The target is the PdcA protein.

Target sequence: MARKYNKLSREALKMLLDGVSRREVKQYLIGKQIGARTAIAVLCRQEMVVLKQRMLGSRQSASSI

Starting antibody Fv, numbered sequentially along each chain: VH: QVQLVQSGAEVKKPGSSVKVSCKASGGSISENRLSWVRQAPGQGLEWMGWIIADLGLINYAQKFQGRVIITADESSNTAYMELNSLKSEDTAVYYCAKKVVSIVPTSSGIGTKTPYIWGQGTMVTVSS VL: DIVLTQTPLSLPVSLGDQASISCRSSQSLYNELTGNQLHWYLQKPGQSPKLLIYKASNRASGVPDRFSGSGSGTDFTLKISRVEAEDLGVYFCSQDGRLSTVTFGAGTKLELK

Modelled complex:
Amino acid sequence: MARKYNKLSREALKMLLDGVSRREVKQYLIGKQIGARTAIAVLCRQEMVVLKQRMLGSRQSASSI
Amino acid sequence: QVQLVQSGAEVKKPGSSVKVSCKASGGSISENRLSWVRQAPGQGLEWMGWIIADLGLINYAQKFQGRVIITADESSNTAYMELNSLKSEDTAVYYCAKKVVSIVPTSSGIGTKTPYIWGQGTMVTVSS
Amino acid sequence: DIVLTQTPLSLPVSLGDQASISCRSSQSLYNELTGNQLHWYLQKPGQSPKLLIYKASNRASGVPDRFSGSGSGTDFTLKISRVEAEDLGVYFCSQDGRLSTVTFGAGTKLELK
Repeated sequence: MARKYNKLSREALKMLLDGVSRREVKQYLIGKQIGARTAIAVLCRQEMVVLKQRMLGSRQSASSI
Repeated sequence: QVQLVQSGAEVKKPGSSVKVSCKASGGSISENRLSWVRQAPGQGLEWMGWIIADLGLINYAQKFQGRVIITADESSNTAYMELNSLKSEDTAVYYCAKKVVSIVPTSSGIGTKTPYIWGQGTMVTVSS
Repeated sequence: DIVLTQTPLSLPVSLGDQASISCRSSQSLYNELTGNQLHWYLQKPGQSPKLLIYKASNRASGVPDRFSGSGSGTDFTLKISRVEAEDLGVYFCSQDGRLSTVTFGAGTKLELK
């Protein structure tokens, strides 16, 4: 159970960093039959990871990673 | 198919501002990254900034920080780029470009396709 | 800042020639989650850029198989196996990795000898 959520979280992060829309990422997670509330929680947590990474990177003007 | 249609050409005086619009059809302006890129006559492409409205994210190129404002209006499905304090070197074609990323299932998990869709460009001429 | 250096800046060819264009990045563009976020565009006079190759090696929809991309990290190459008249124009590489800045190479003009 925890291992499945760790994999889904990593996939969601990959999709967000690739530029997939939050709507499509949400639909993907809901399709994994983890419950809609859990799917939204996974999405929101990974969006926070994206925001944190952007905040650290944007001060340097250029970052590929 | 997503399409981007931009507002018409503009002639501006130095010191004024311009606001270029970019209307999406066949997809949401608020989804995916939408970038503004300009090209001075006979020169290369210069990135100005991007917005991902659904994530509440905006990023400006350092050169334009403080002069450029990028916005999106979901109700009209339109993005805007406003450039203030215009100078003659701001004469360029201004493009909007949308990174439309879709999920592609693979045998090992998730792949993505990344079509980029560009607007037709808007010529902005800054002259006395 | 990530700088993309294209070589050559001008590439004169005859129709039917093989063409090769290099893009070198000042920093690695590889990310273990997303791969190489390096893209190739063709721009013809009076037109918007058109995507040819995304993520270093994937042809965009409708792009002929005479176009191929390769490379990883800092060194990337676009190849055209047999140049046709419709392939003439300016080729740009671009990076847009992670949710950071976007960078363009200066361009390579593919033109007839």

Every structure and outcome here is a computed prediction of the interface, not a laboratory measurement.

## Mutant 1

Q: Light-chain S100, in CDR-L3, has no steady contact with the target. Is S100L likely to harm binding?

A: Yes, likely harmful. The mutant cannot be placed confidently, and the contacts do not explain why. The starting design remains the template.

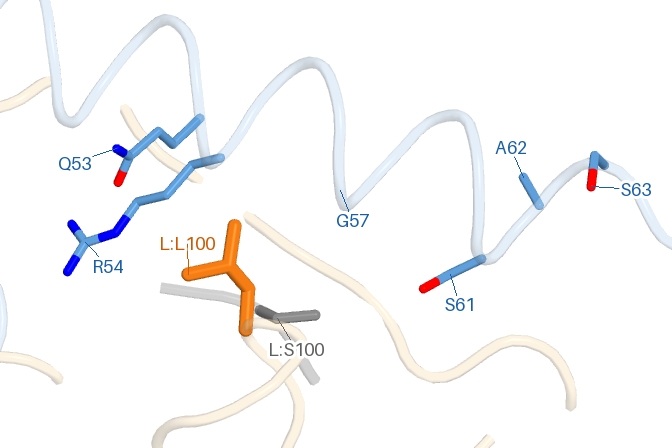
Light-chain S100L near target R54 and S61, with the old side chain gray, the new one orange and target residues blue. Here and below, any dashes link polar atoms that lie close in one sampled model; the text follows the consensus of the predictions, so the two can differ.

## Mutant 2

Q: Heavy-chain I110, in CDR-H3, rests against target M15 and Y28. What is the predicted binding consequence of I110V?

A: None. Valine keeps Y28 and trades M15 for target E11, so a slightly smaller branched side chain seems adequate. The template stays.

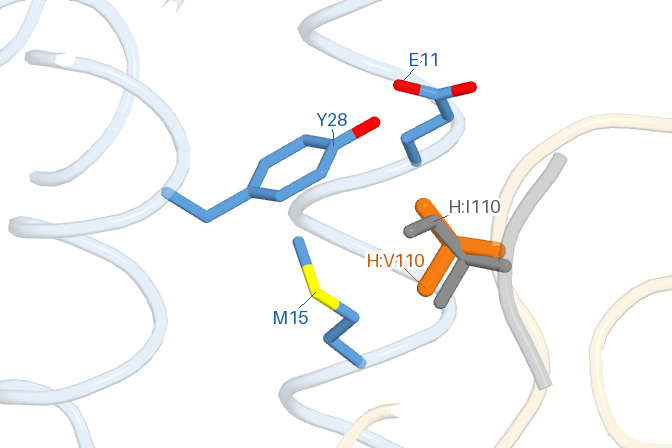
Heavy-chain I110V with target E11, M15 and Y28.

## Mutant 3

Q: Heavy-chain D54, in CDR-H2, grazes target R22. Is D54S likely to gain or lose affinity?

A: Likely to lose affinity, so it is dropped. No reliable binding position emerges. Perhaps even a loosely placed acid helps beside this arginine.

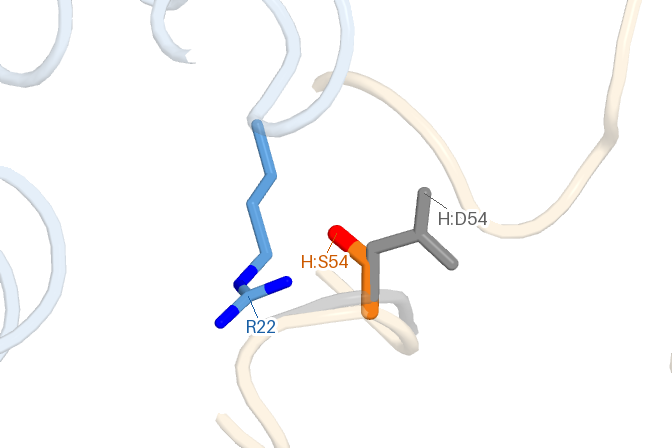
Heavy-chain D54S with target R22.

## Mutant 4

Q: Heavy-chain I103, in CDR-H3, nestles against target M15, V20 and E24; light-chain S28, in CDR-L1, has no steady contact. Would heavy-chain I103L + light-chain S28K lose grip?

A: Yes, its predicted grip loosens, and its placement is uncertain. Leucine's different branching may fit poorly, but the lysine could also be responsible. Neither is kept.

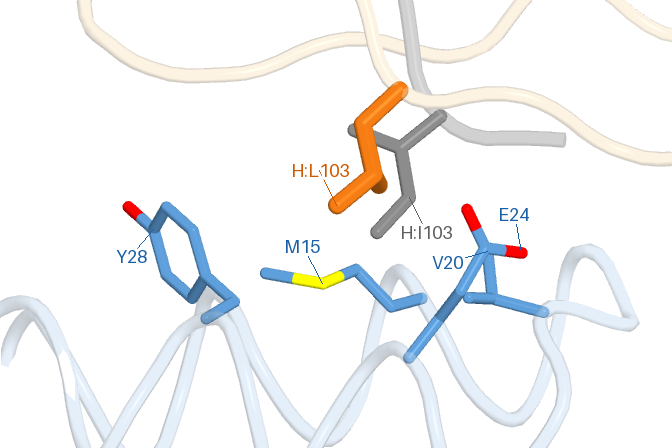
Heavy-chain I103L with target M15, V20, E24 and Y28.

## Mutant 5

Q: Heavy-chain I58, in CDR-H2, hydrogen-bonds through its backbone to target R54; light-chain T101, in CDR-L3, brushes target S61. Is heavy-chain I58D + light-chain T101W likely to be harmful?

A: Yes, likely harmful, with no dependable model of the complex. Aspartate might disturb the backbone's position, or tryptophan might be too bulky. Both are dropped.

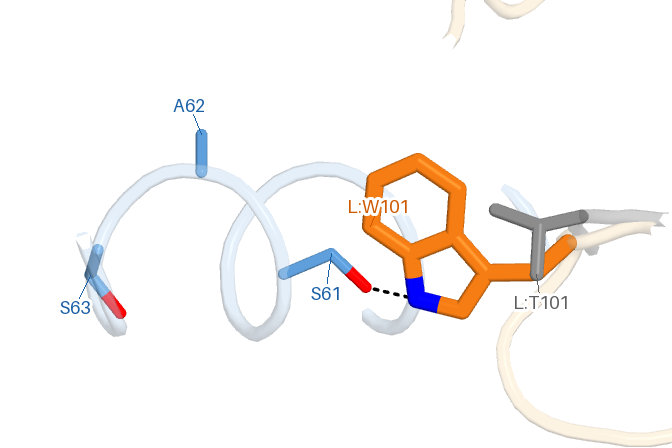
Light-chain T101W with target S61, A62 and S63.

## Mutant 6

Q: Heavy-chain I58 bonds to target R54, heavy-chain G109 in CDR-H3 skims target E11, and light-chain S100 has no steady partner. What verdict describes the predicted effect of heavy-chain I58Y + G109H + light-chain S100H?

A: Decline. The mutant finds no convincing placement. Each substitution adds a ring, so crowding is plausible, though none can be singled out. The template stays.

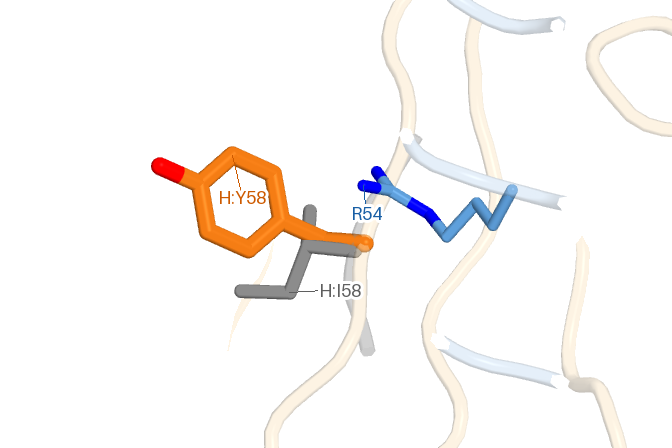
Heavy-chain I58Y with target R54, the mutant laid onto the earlier design's pose.

## Mutant 7

Q: Light-chain R98, in CDR-L3, makes no steady target contact. Is R98Q likely to gain or lose affinity?

A: Likely to gain affinity. Glutamine only brushes target L17, which explains little. Removing a positive charge may help against a target rich in arginine and lysine. This becomes the template.

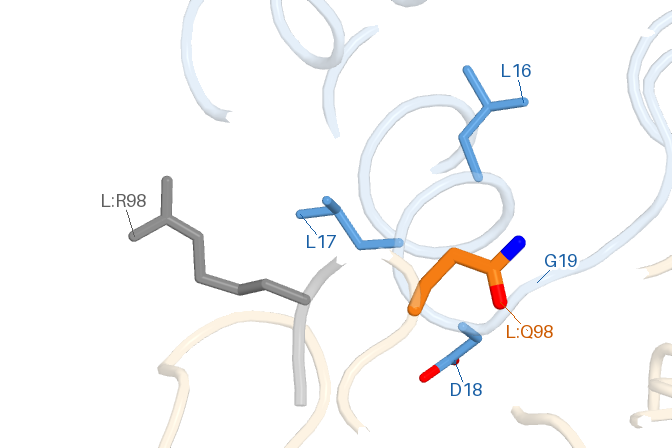
Light-chain R98Q with target L16 to G19, the old binder laid onto the new pose.

## Mutant 8

Q: In this template, heavy-chain D54 lies against target R22. Would D54E lose grip?

A: No, its predicted grip tightens. E54 still touches R22 and adds hydrogen bonds involving both residues' backbones, although heavy-chain L55 loses its R22 contact. Given serine's earlier decline, an acid with longer reach seems to suit this spot. D54E joins the template.

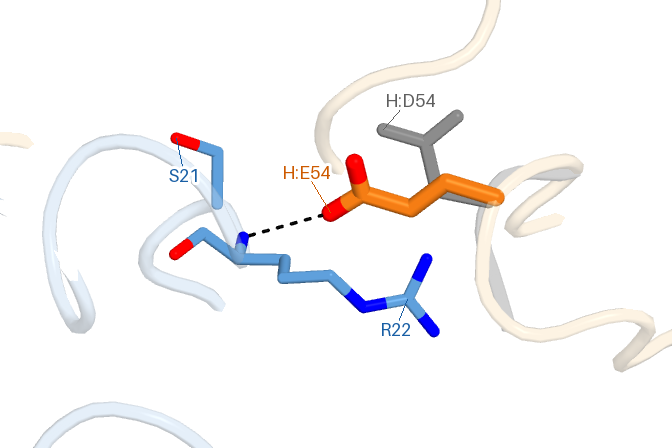
Heavy-chain D54E with target S21 and R22.

## Mutant 9

Q: Heavy-chain I110 touches target M15 and Y28, while P115, also in CDR-H3, has no steady contact. Is heavy-chain I110V + P115I likely to be harmful?

A: No, likely beneficial. V110 meets target E11 and Y28, and I115 has no steady partner. Elsewhere, heavy-chain I103 gains a backbone hydrogen bond to target E24, and light-chain Q98 settles against target L17 and G19. I110V was neutral on an earlier template, so replacing proline may help the loop adjust, but P115I is not tested alone. Both are carried forward.

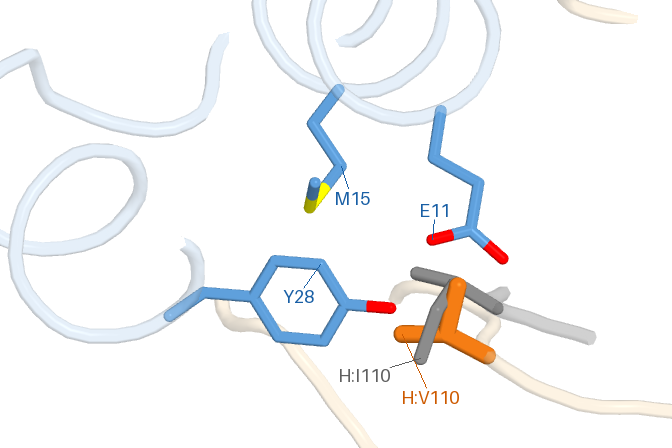
Heavy-chain I110V with target E11, M15 and Y28.

## Mutant 10

Q: Light-chain L99, in CDR-L3, leans on target V50 and R54. What is L99F predicted to do to binding?

A: Nothing. Phenylalanine reaches target L16 and L17 and keeps V50, but leaves R54. Heavy-chain E31 and N32 also lose contacts with target S21 and G19, so gains and losses may cancel. The template stays.

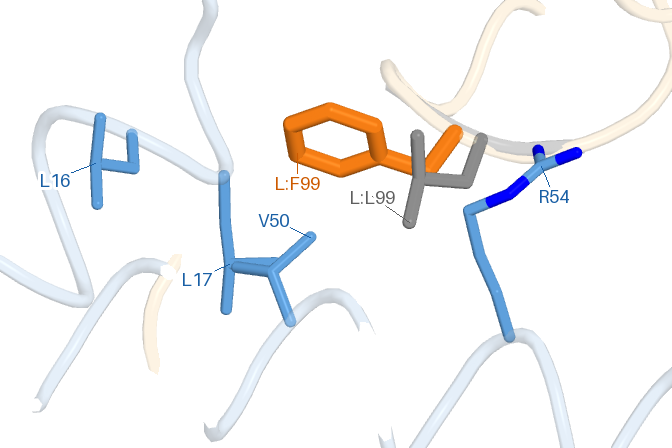
Light-chain L99F with target L16, L17, V50 and R54.

## Mutant 11

Q: Heavy-chain N32, in CDR-H1, hydrogen-bonds to the backbone of target G19; heavy-chain W50, in CDR-H2, grazes target R54. Is N32S + W50E likely to gain or lose affinity?

A: Likely neither. E50 forms a salt bridge with R54, but S32 has no steady contact, heavy-chain I58 loses its bond to R54, and heavy-chain R33 comes near that like charge. These costs may offset the bridge. Neither substitution is kept.

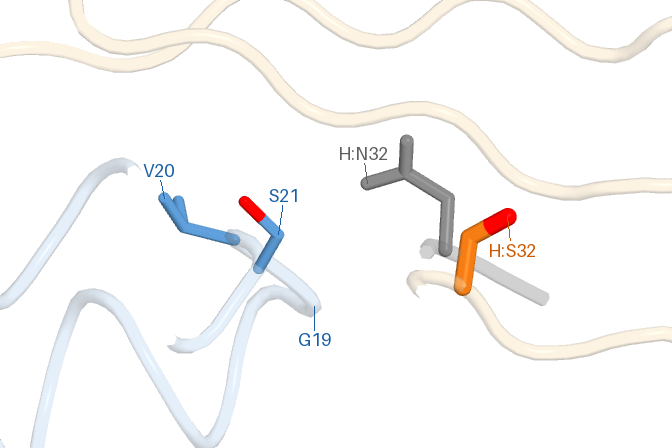
Heavy-chain N32S with target G19, V20 and S21.

## Mutant 12

Q: Heavy-chain N32 bonds to target G19. Heavy-chain I103 now covers target M15, V20, E24 and Y28, its backbone bonding to E24. Would N32H + I103G lose grip?

A: Yes, its predicted grip loosens. H32 moves against target V20 and S21, while G103 retains only the backbone bond. Uncovering this largely hydrophobic patch is the likelier cause, though it is not isolated. The template stays.

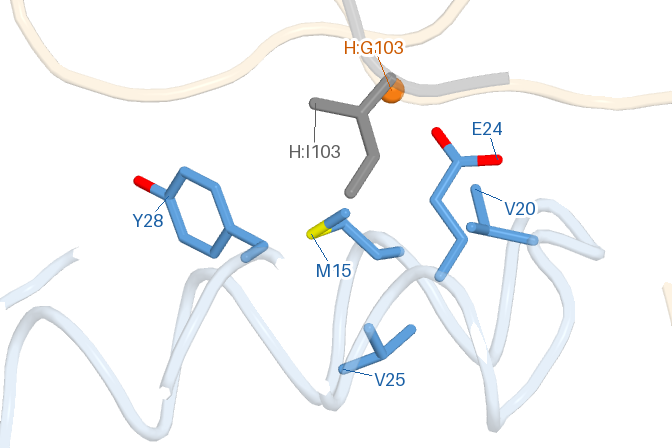
Heavy-chain I103G with target M15, V20, E24 and Y28.

## Mutant 13

Q: Heavy-chain N32 bonds to target G19, heavy-chain P105 in CDR-H3 has no steady contact, and light-chain L99 touches target V50 and R54. Is heavy-chain N32H + P105I + light-chain L99I likely to be harmful?

A: No, likely beneficial. H32 rests on target S21, I105 brushes target Y28, and I99 adds target L17 and Q53 to its partners. Broader packing may outweigh the lost salt bridge between light-chain E32 and target R10, but no single substitution can take the credit. All three enter the template.

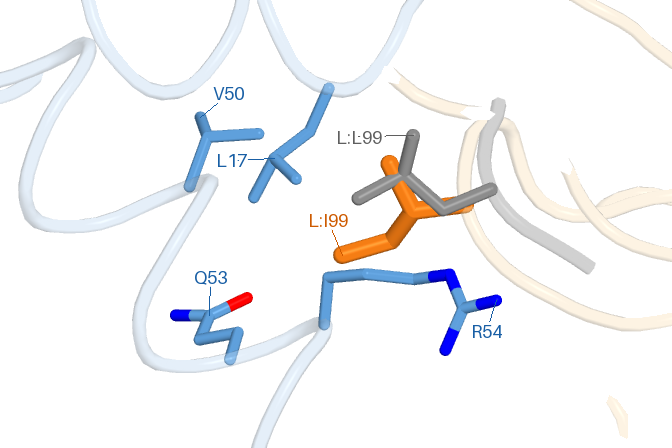
Light-chain L99I with target L17, V50, Q53 and R54.

## Mutant 14

Q: Heavy-chain H32 sits against target S21, and heavy-chain I103 covers the patch around target M15 and V20. What is predicted for H32L + I103H?

A: Decline, and a large one, with no trustworthy placement. A polar ring may suit that patch poorly, consistent with the other I103 replacements, although H32L could contribute. Both are dropped.

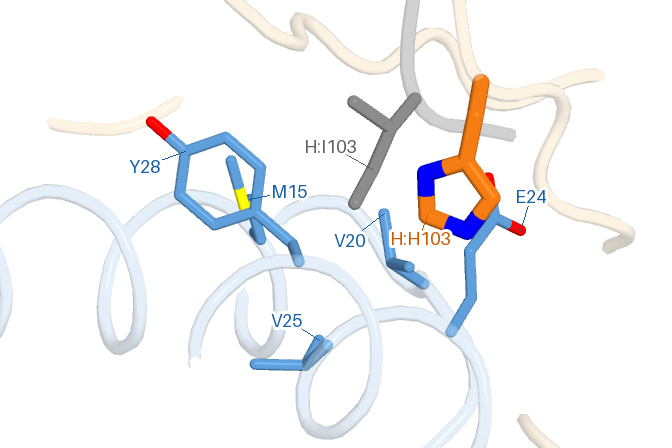
Heavy-chain I103H with target M15, V20, E24 and Y28, the mutant laid onto the earlier design's pose.

## Mutant 15

Q: Heavy-chain S102, in CDR-H3, skims target E24. Light-chain L33, in CDR-L1, touches target L13, and light-chain I99 spans target L17, V50, Q53 and R54. Is heavy-chain S102R + light-chain L33E + I99E likely to gain or lose affinity?

A: Likely to lose affinity. R102 forms a salt bridge with E24, but E33 shifts to L17 and E99 merely grazes target S61. The bridge probably cannot repay the lost hydrophobic packing. The template stays.

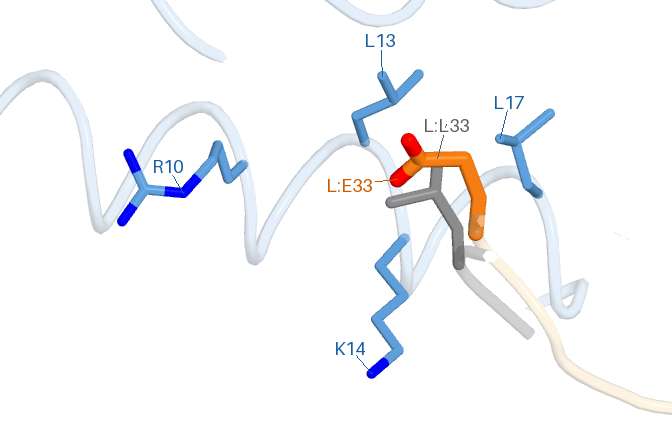
Light-chain L33E with target R10, L13, K14 and L17.

## Mutant 16

Q: Heavy-chain E54 hydrogen-bonds with target R22; light-chain T34, in CDR-L1, lies against target L17 and D18. Would heavy-chain E54D + light-chain T34G lose grip?

A: Yes, its predicted grip loosens greatly. D54 touches R22 without the hydrogen bonds, and G34 hardly reaches D18. Reversing the helpful D54E probably costs something, and losing threonine's packing may add to it. Neither is kept.

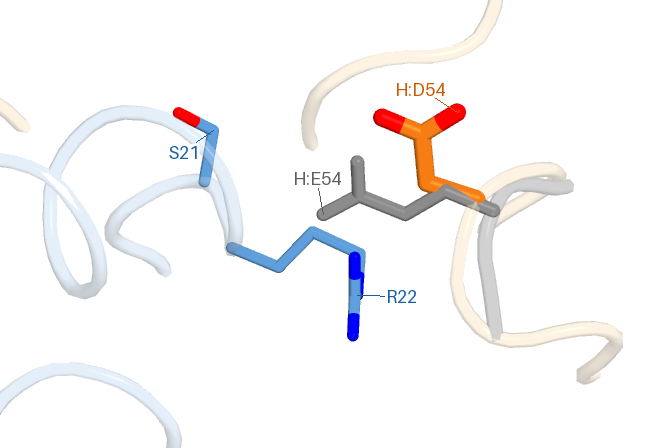
Heavy-chain E54D with target S21 and R22.

## What the predictions favor

The best design is mutant 13, carrying heavy-chain N32H + D54E + P105I + I110V + P115I and light-chain R98Q + L99I. It is predicted to bind far better than the start, with a confidently modelled interface.

Final sequence: VH: QVQLVQSGAEVKKPGSSVKVSCKASGGSISEHRLSWVRQAPGQGLEWMGWIIAELGLINYAQKFQGRVIITADESSNTAYMELNSLKSEDTAVYYCAKKVVSIVITSSGVGTKTIYIWGQGTMVTVSS VL: DIVLTQTPLSLPVSLGDQASISCRSSQSLYNELTGNQLHWYLQKPGQSPKLLIYKASNRASGVPDRFSGSGSGTDFTLKISRVEAEDLGVYFCSQDGQISTVTFGAGTKLELK

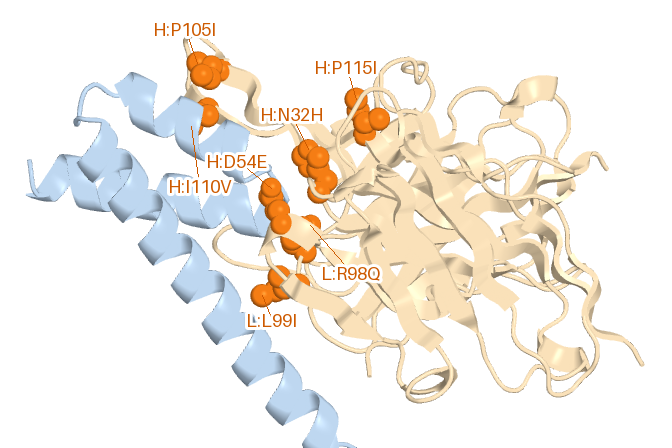
The final complex, with the target pale blue, the binder pale orange and side chains that differ from the start as orange spheres.

The predictions favor branched hydrophobic side chains over target M15, V20 and Y28: isoleucine at heavy-chain 103, flanked by V101 and valine or isoleucine at 110. They also favor a hydrophobic residue at light-chain 99 against target L17 and V50, with neutral glutamine at 98. Light-chain L33 and T34 and heavy-chain L55 and L57 extend the packing.

Among polar contacts, target R22 is best met by glutamate at heavy-chain 54. Target D18 is held by heavy-chain T112 and light-chain Q37 and K55, target R23 by heavy-chain E31, and target R54 by the backbone of heavy-chain I58. These last contacts persist from the start, with little direct testing.

The predictions argue against shortening heavy-chain E54, putting leucine at light-chain 100, and trading hydrophobic packing for charge. Replacing heavy-chain I103 or I58, or light-chain T34, also looks risky, though those substitutions appear only in combination with others.